Substitutions in a nanobody against a NifU family protein

An aspartate lying between two cysteines in a loop marks this site on a NifU family protein from an Actinomycetes bacterium. The rest is largely helical surface, nonpolar with acidic patches. All structures here were modelled, and every verdict on binding came from a computed score for the interface, not from an experiment.

Target, possibly a single domain: MSEQATLIEGNLTDLSTALAADGYRLSVADVSAHGLRLDIEALSDACPDCLVPPPVMETIVRAAIPDADRFTTIDITYPEAATTHG

Starting nanobody: QVQLQESGGGLVMTGGSLRLSCAVSGRNANDFTLAWFRQAPGKEREFVSGMRWSDDRTYSADSVKDRFTISRDKTKNTVYLQMNSLKPEDTAVYYCAAHPSEFKMIIPLSIFYEYWGQGTQVTVSS

Modelled complex:
């Protein structure tokens, strides 16, 4: 895990805890100079209607990361069932 | 208009207990996700514990999850924070906050909460 990925995971600890409470796991898939990729995985006890829509989730992620505007792209991959909430 | 009023703060010895209350008026608490935040001198406001009123889902920050419990009384439209095994590092002003959420997720970031109480001081002495 890169040093940048570790720092980003630290910034996202509170969000990760909130997602875990509803049965989801957040992980950093990739960090580059201007791109951030996150994965949200549904666990066996996931609450199917508890995820916020992707644009709202991106807002939350950007608010949690200092200097988030350096990322021109933040791609958040939702579990397949959750992406049908829409 | 929505108002949140905290009570129950005070001075307590290390190892002691306090129960904070947050009375919700103006609207039914069922419309909200409720949370407790705290701010120690010189530190940023941090999430402590939160509750989705509609289904009683809760979670607490790792630093307090074994010692603090959030709960509610529907008849009093009130949320509680039971704080046990208190430590000097729990000294802070404790705030009740509410978000009228169309989202079920309990968001642990203060910028997402629309309504705030005035805060109640908790001081834990050695």
């Amino acid at each position: 895990m890169s040093e940048q990925a570790t720092l980003i995971e630290g910034n996202l600890t509170d969000l990760s805890t909130a997602l875990a409470a509803d049965g989801y796991r957040l992980s950093v898939a990739d960090v580059s100079a201007h791109g951030l990729r996150l994965d949200i995985e549904a666990l066996s006890d996931a609450c199917p209607d508890c995820l916020v829509p992707p644009p709202v989730m991106e807002t939350i992620v950007r608010a949690a990361i200092p200097d988030a505007d350096r990322f021109t792209t933040i791609d958040i991959t939702y579990p397949e069932a959750a992406t049908t909430h829409g | 208009q929505v108002q949140l009023q905290e009570s129950g703060g005070g001075l307590v010895m290390t190892g002691g207990s306090l129960r904070l209350s947050c009375a919700v008026s103006g609207r039914n608490a069922n419309d909200f996700t409720l949370a407790w935040f705290r701010q120690a001198p010189g530190k940023e406001r941090e999430f402590v514990s939160g509750m989705r009123w509609s289904d009683d889902r809760t979670y607490s920050a790792d630093s307090v999850k074994d010692r603090f419990t959030i709960s509610r009384d529907k008849t009093k439209n009130t949320v509680y924070l039971q704080m046990n095994s208190l430590k000097p590092e729990d000294t802070a002003v404790y705030y009740c906050a509410a978000h009228p959420s169309e989202f079920k997720m309990i968001i642990p970031l203060s910028i997402f909460y629309e309504y705030w109480g005035q805060g109640t001081q908790v001081t834990v002495s050695s």

Numbering is sequential along each chain, not an antibody scheme. In the nanobody's CDR2, R52 and R57 formed salt bridges with target D22, and Y59 lay on target T17, A18 and A21. In CDR3, K104 paired with target D49, while F103, M105, I107, P108 and F112 supplied nonpolar packing. Each round altered the nanobody and was compared with the reference, the best design up to then.

Round 1. L109W in CDR3 scored below the reference. Leucine had only grazed target I60 and A64, and with tryptophan no reliable binding pose emerged. The bulky indole may have lacked room beside that helix.

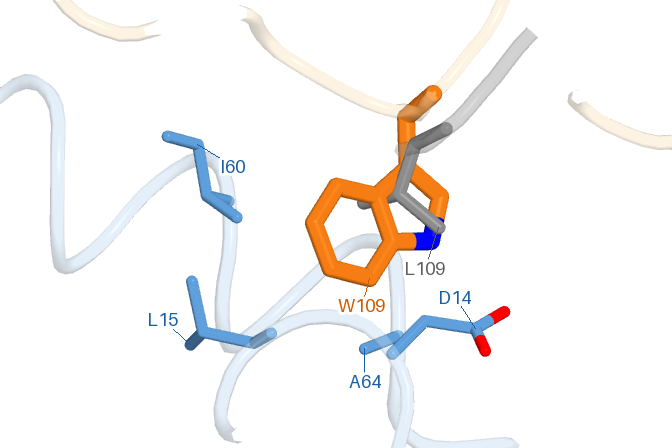
L109W near target D14, L15, I60 and A64, with the old side chain gray, the new one orange and target residues blue. These views use one predicted model apiece and draw its polar contacts as dashes; the description keeps to bonds found in a majority of the models.

Round 2. I107G in CDR3 was predicted to destabilize the complex. Isoleucine had packed against target I60, and the glycine variant could not be placed with confidence. Removing the side chain probably cost both hydrophobic contact and loop rigidity.

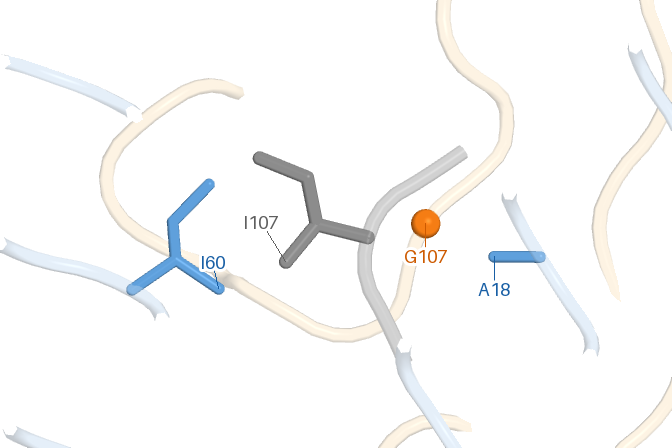
I107G with target A18 and I60.

Round 3. R52L, R57L and K104Y together were inferior by the score. They removed the positive charges paired with target D22 and D49, and the pose became uncertain. Lost charge pairing was a plausible cause, though no single substitution could be blamed.

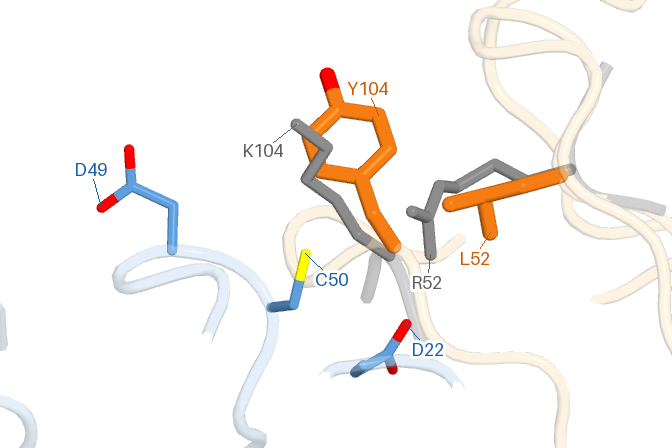
K104Y and R52L with target D22, D49 and C50.

Round 4. R57K in CDR2 scored above the reference and replaced it. Lysine kept the packing on target A21 and the hydrogen bond to its backbone, but gave up the salt bridge to D22. That bridge was evidently dispensable, although the contacts did not explain the gain.

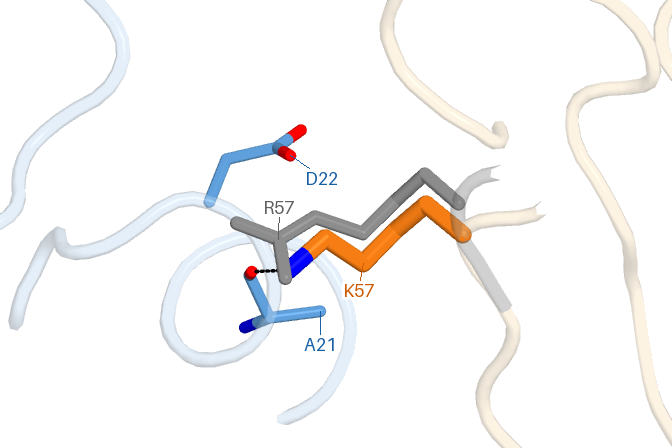
R57K with target A21 and D22.

Round 5. F103Y in CDR3 scored about level with the reference and was not kept. Both rings packed on target V52, P53 and V56, so the added hydroxyl seemed to be tolerated without contributing.

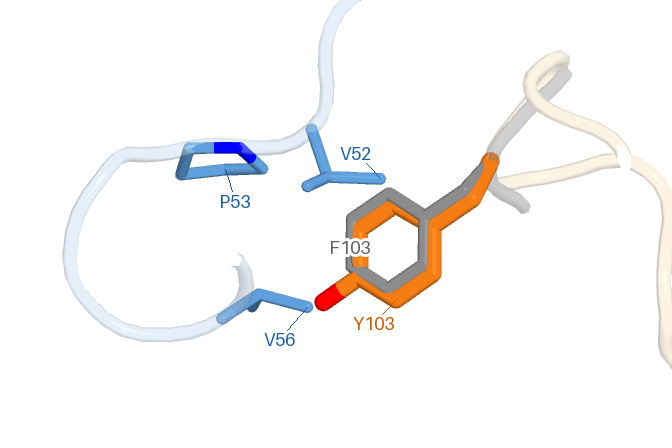
F103Y with target V52, P53 and V56.

Round 6. D56G, H99D and K104R were jointly predicted to stabilize the complex, and all were carried forward. Positions 56 in CDR2 and 99 in CDR3 had no lasting target contact before or after. R104, like lysine, formed a salt bridge with target D49 and packed on C50. Arginine's guanidinium group suits a carboxylate, but its share of the gain was unknown.

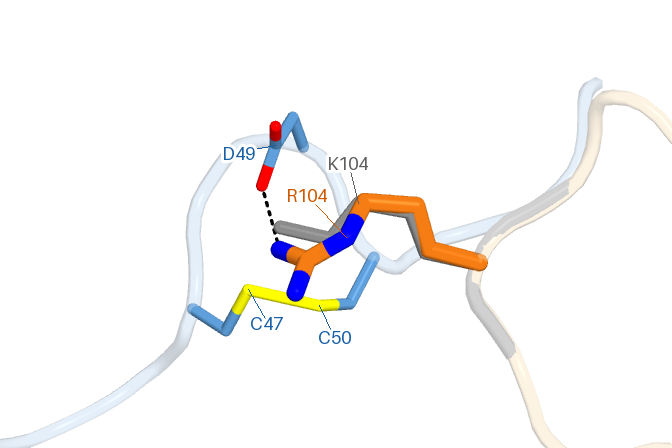
K104R with target C47, D49 and C50.

Round 7. R52Y, M105V and P108R scored far below the reference, leaving no dependable pose. In the reference, R52 had paired with target D22, M105 had packed on L19 and V52, and P108 had rested on D14. The lost charge, shorter hydrophobic reach or missing proline could each have mattered.

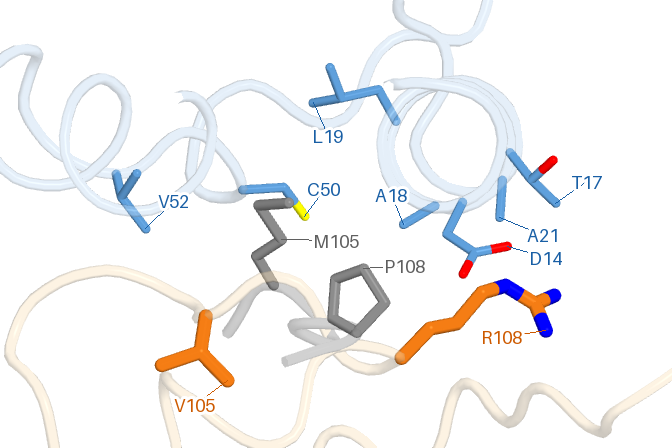
M105V and P108R with target D14, A18, L19 and V52.

Round 8. L109T was superior by the score and became the reference. Leucine had by now packed on target I60 and A63, whereas threonine only brushed them. Taken with the tryptophan result, this suggested that a small side chain fitted here more comfortably than a large one.

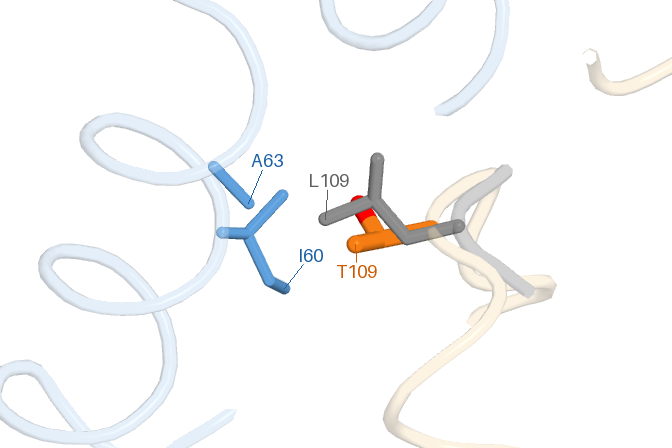
L109T with target I60 and A63.

Round 9. N28D, F103Y and M105F left the score essentially unchanged and were set aside. Position 28 in CDR1 stayed clear of the target, and Y103 kept the existing ring contacts. F105 extended methionine's packing on target L19 and V52 to L15, A18, M57 and I60. Nanobody P108 also gained contact with target L15, and T109 with A63. Broader packing thus brought no net predicted benefit in this combination.

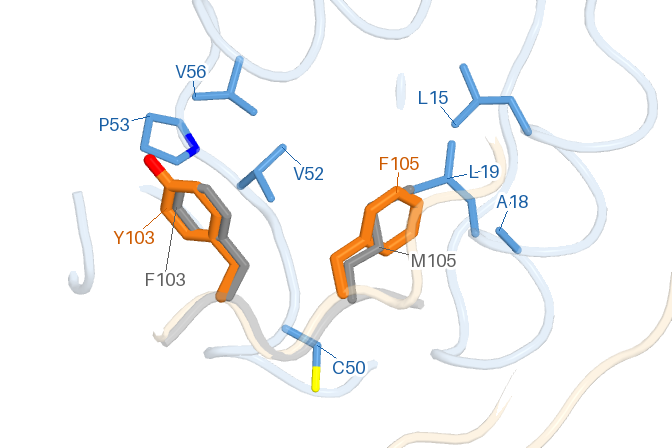
M105F and F103Y with target L15, A18, L19, V52, P53 and V56.

Round 10. With F103Q, the design scored below the reference. Glutamine retained target V52 but lost P53 and V56, and a new backbone hydrogen bond between nanobody M105 and target C50 did not compensate. A flexible polar side chain apparently covered this nonpolar patch less well than an aromatic ring.

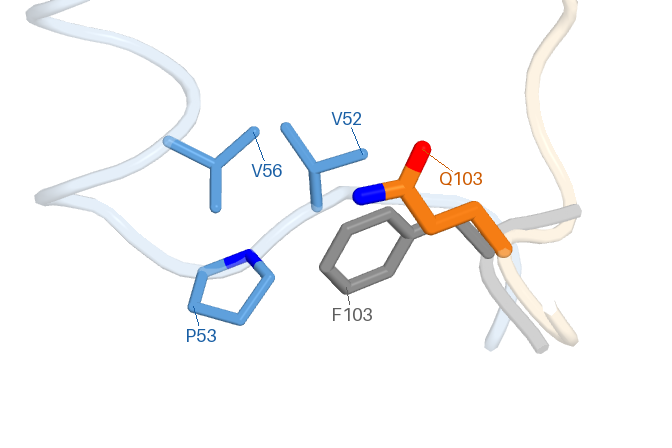
F103Q with target V52, P53 and V56.

Round 11. R104V, P108N and F112I, all in CDR3, were predicted to destabilize the complex severely. No convincing pose remained. The substitutions removed the charge paired with target D49, the proline on D14 and A18, and the ring spanning V56, T59 and I60. Their separate costs could not be told apart.

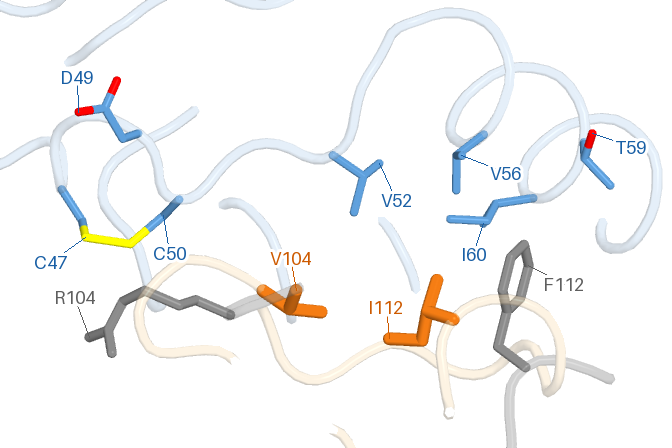
F112I and R104V with target D49, C50, V56, T59 and I60.

Round 12. F103Y, tried alone on the updated reference, made no appreciable difference to the score and was not adopted. Tyrosine again matched phenylalanine's packing on target V52, P53 and V56, consistent with the ring being the useful part.

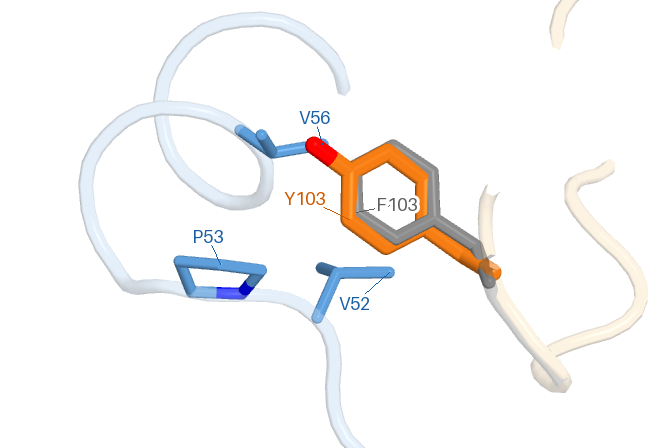
F103Y beside target V52, P53 and V56.

Round 13. Y59H, R104K and F112L were greatly inferior by the score. H59 gained a hydrogen bond to the backbone of target D14 and kept T17 and A18, but lost A21. K104 preserved arginine's contacts, while L112 held target I60 and lost V56 and T59. Elsewhere, nanobody T109 gained packing on target I60, and framework D62 lost its contact with target T13. Shrinking the aromatic side chains may have done the damage, though neither was changed alone.

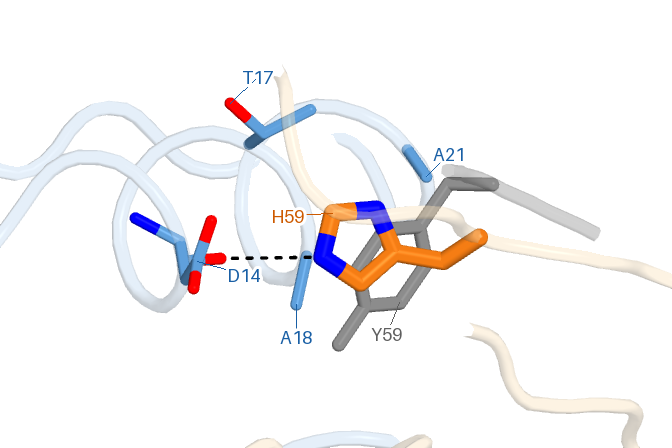
Y59H with target D14, T17, A18 and A21.

Round 14. P100D, F103Y and S110D in CDR3 scored above the reference and were all retained. Neither position 100 nor 110 held a steady target contact before or after, and Y103 packed on target V52, P53 and V56 as phenylalanine had. Since F103Y alone had been neutral, the aspartates may have helped indirectly, but the contacts showed no mechanism.

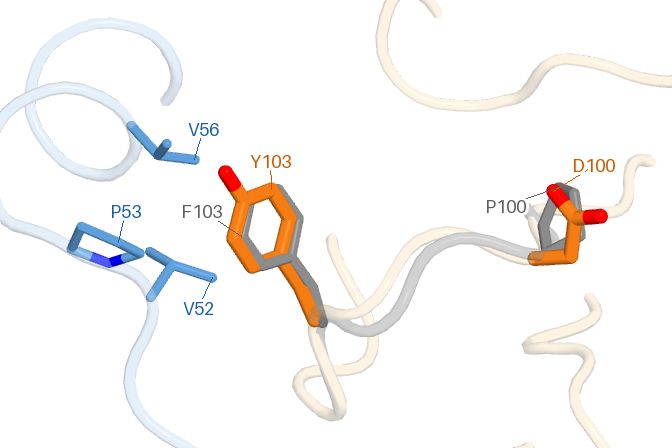
F103Y and P100D, with target V52, P53 and V56.

Round 15. K57F, I107L and T109F were predicted to destabilize the complex greatly. F57 still packed on target A21 but lost the hydrogen bond to its backbone, and L107 hardly reached I60, where isoleucine had packed. F109 settled against target D14, L15 and I60. That added packing either failed to offset the losses or brought crowding of its own.

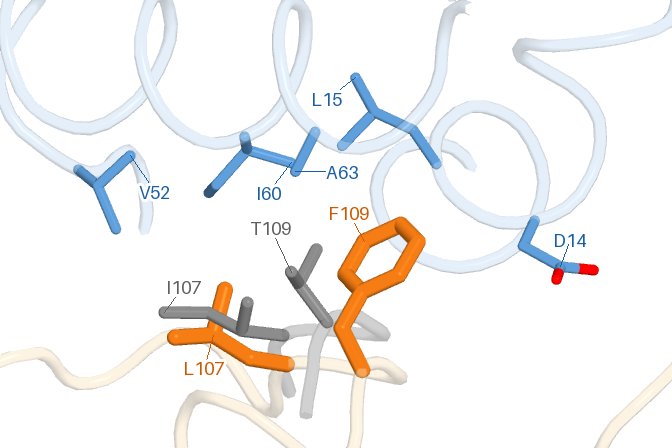
T109F and I107L with target D14, L15, I60 and A63.

Round 16. T33V, K57R and T58S scored on a par with the reference, which stayed in place. Position 33 in CDR1 remained away from the target, and position 58 in CDR2 still only skimmed target A21. R57 reproduced lysine's packing and hydrogen bond at A21. Nanobody D62 gained a backbone hydrogen bond with target D14, while P108 lost its packing on A18, changes that may have offset each other.

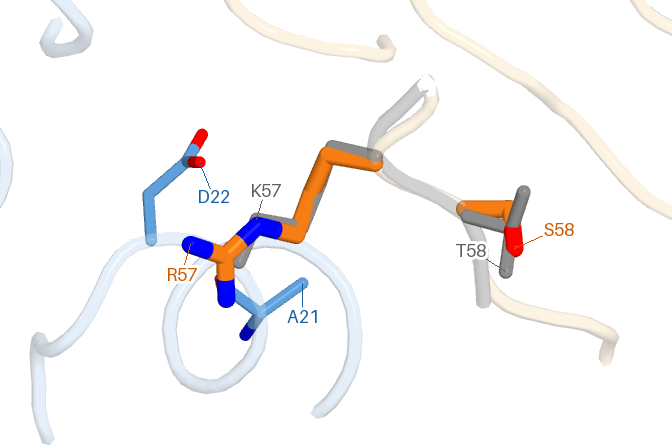
K57R and T58S with target A21 and D22.

Round 17. P108E alone scored far below the reference. Proline had packed on target D14 and A18, and glutamate yielded no trustworthy pose. A negative charge beside D14 was probably repelled, and losing proline may also have loosened CDR3.

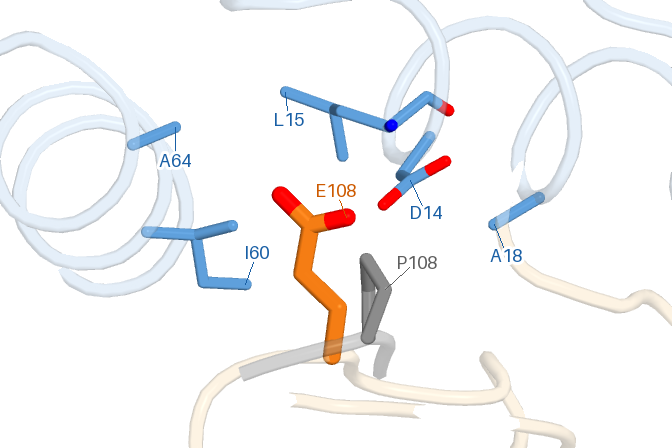
P108E with target D14, L15, A18 and I60.

The best design overall came from round 14 and carried D56G, R57K, H99D, P100D, F103Y, K104R, L109T and S110D. It scored far above the starting nanobody, with a confidently predicted interface.

Final nanobody: QVQLQESGGGLVMTGGSLRLSCAVSGRNANDFTLAWFRQAPGKEREFVSGMRWSDGKTYSADSVKDRFTISRDKTKNTVYLQMNSLKPEDTAVYYCAADDSEYRMIIPTDIFYEYWGQGTQVTVSS

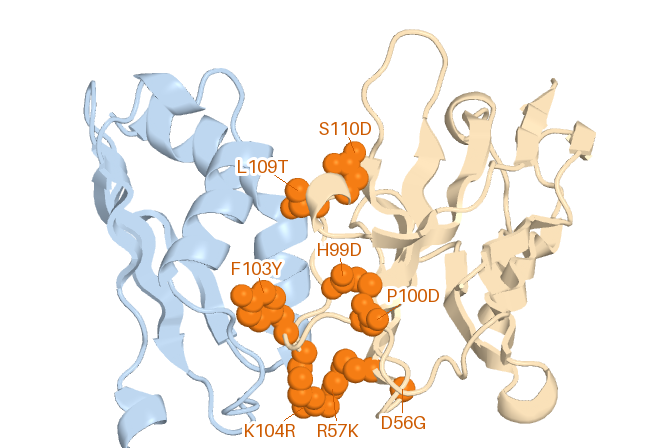
The final complex, with the target pale blue, the nanobody pale orange and side chains that differ from the start as orange spheres.

The predictions favored a binder with a nonpolar core flanked by positive charges. Its R52 paired with target D22 and R104 with D49, while lysine or arginine at 57 hydrogen-bonded to the backbone of target A21. Between them, an aromatic ring at 103 covered target V52, P53 and V56, methionine or phenylalanine at 105 reached L19 and V52, I107 met I60, and P108 lay on D14 and A18. The binder's Y59 and F112 covered the two helical faces, although their importance, like that of the charges at 52 and 104, was inferred only from combined substitutions. At 109, the predictions preferred a small threonine. They argued most directly against tryptophan at 109, glycine at 107, glutamine at 103 and glutamate at 108, and against assuming that more contact means a better design.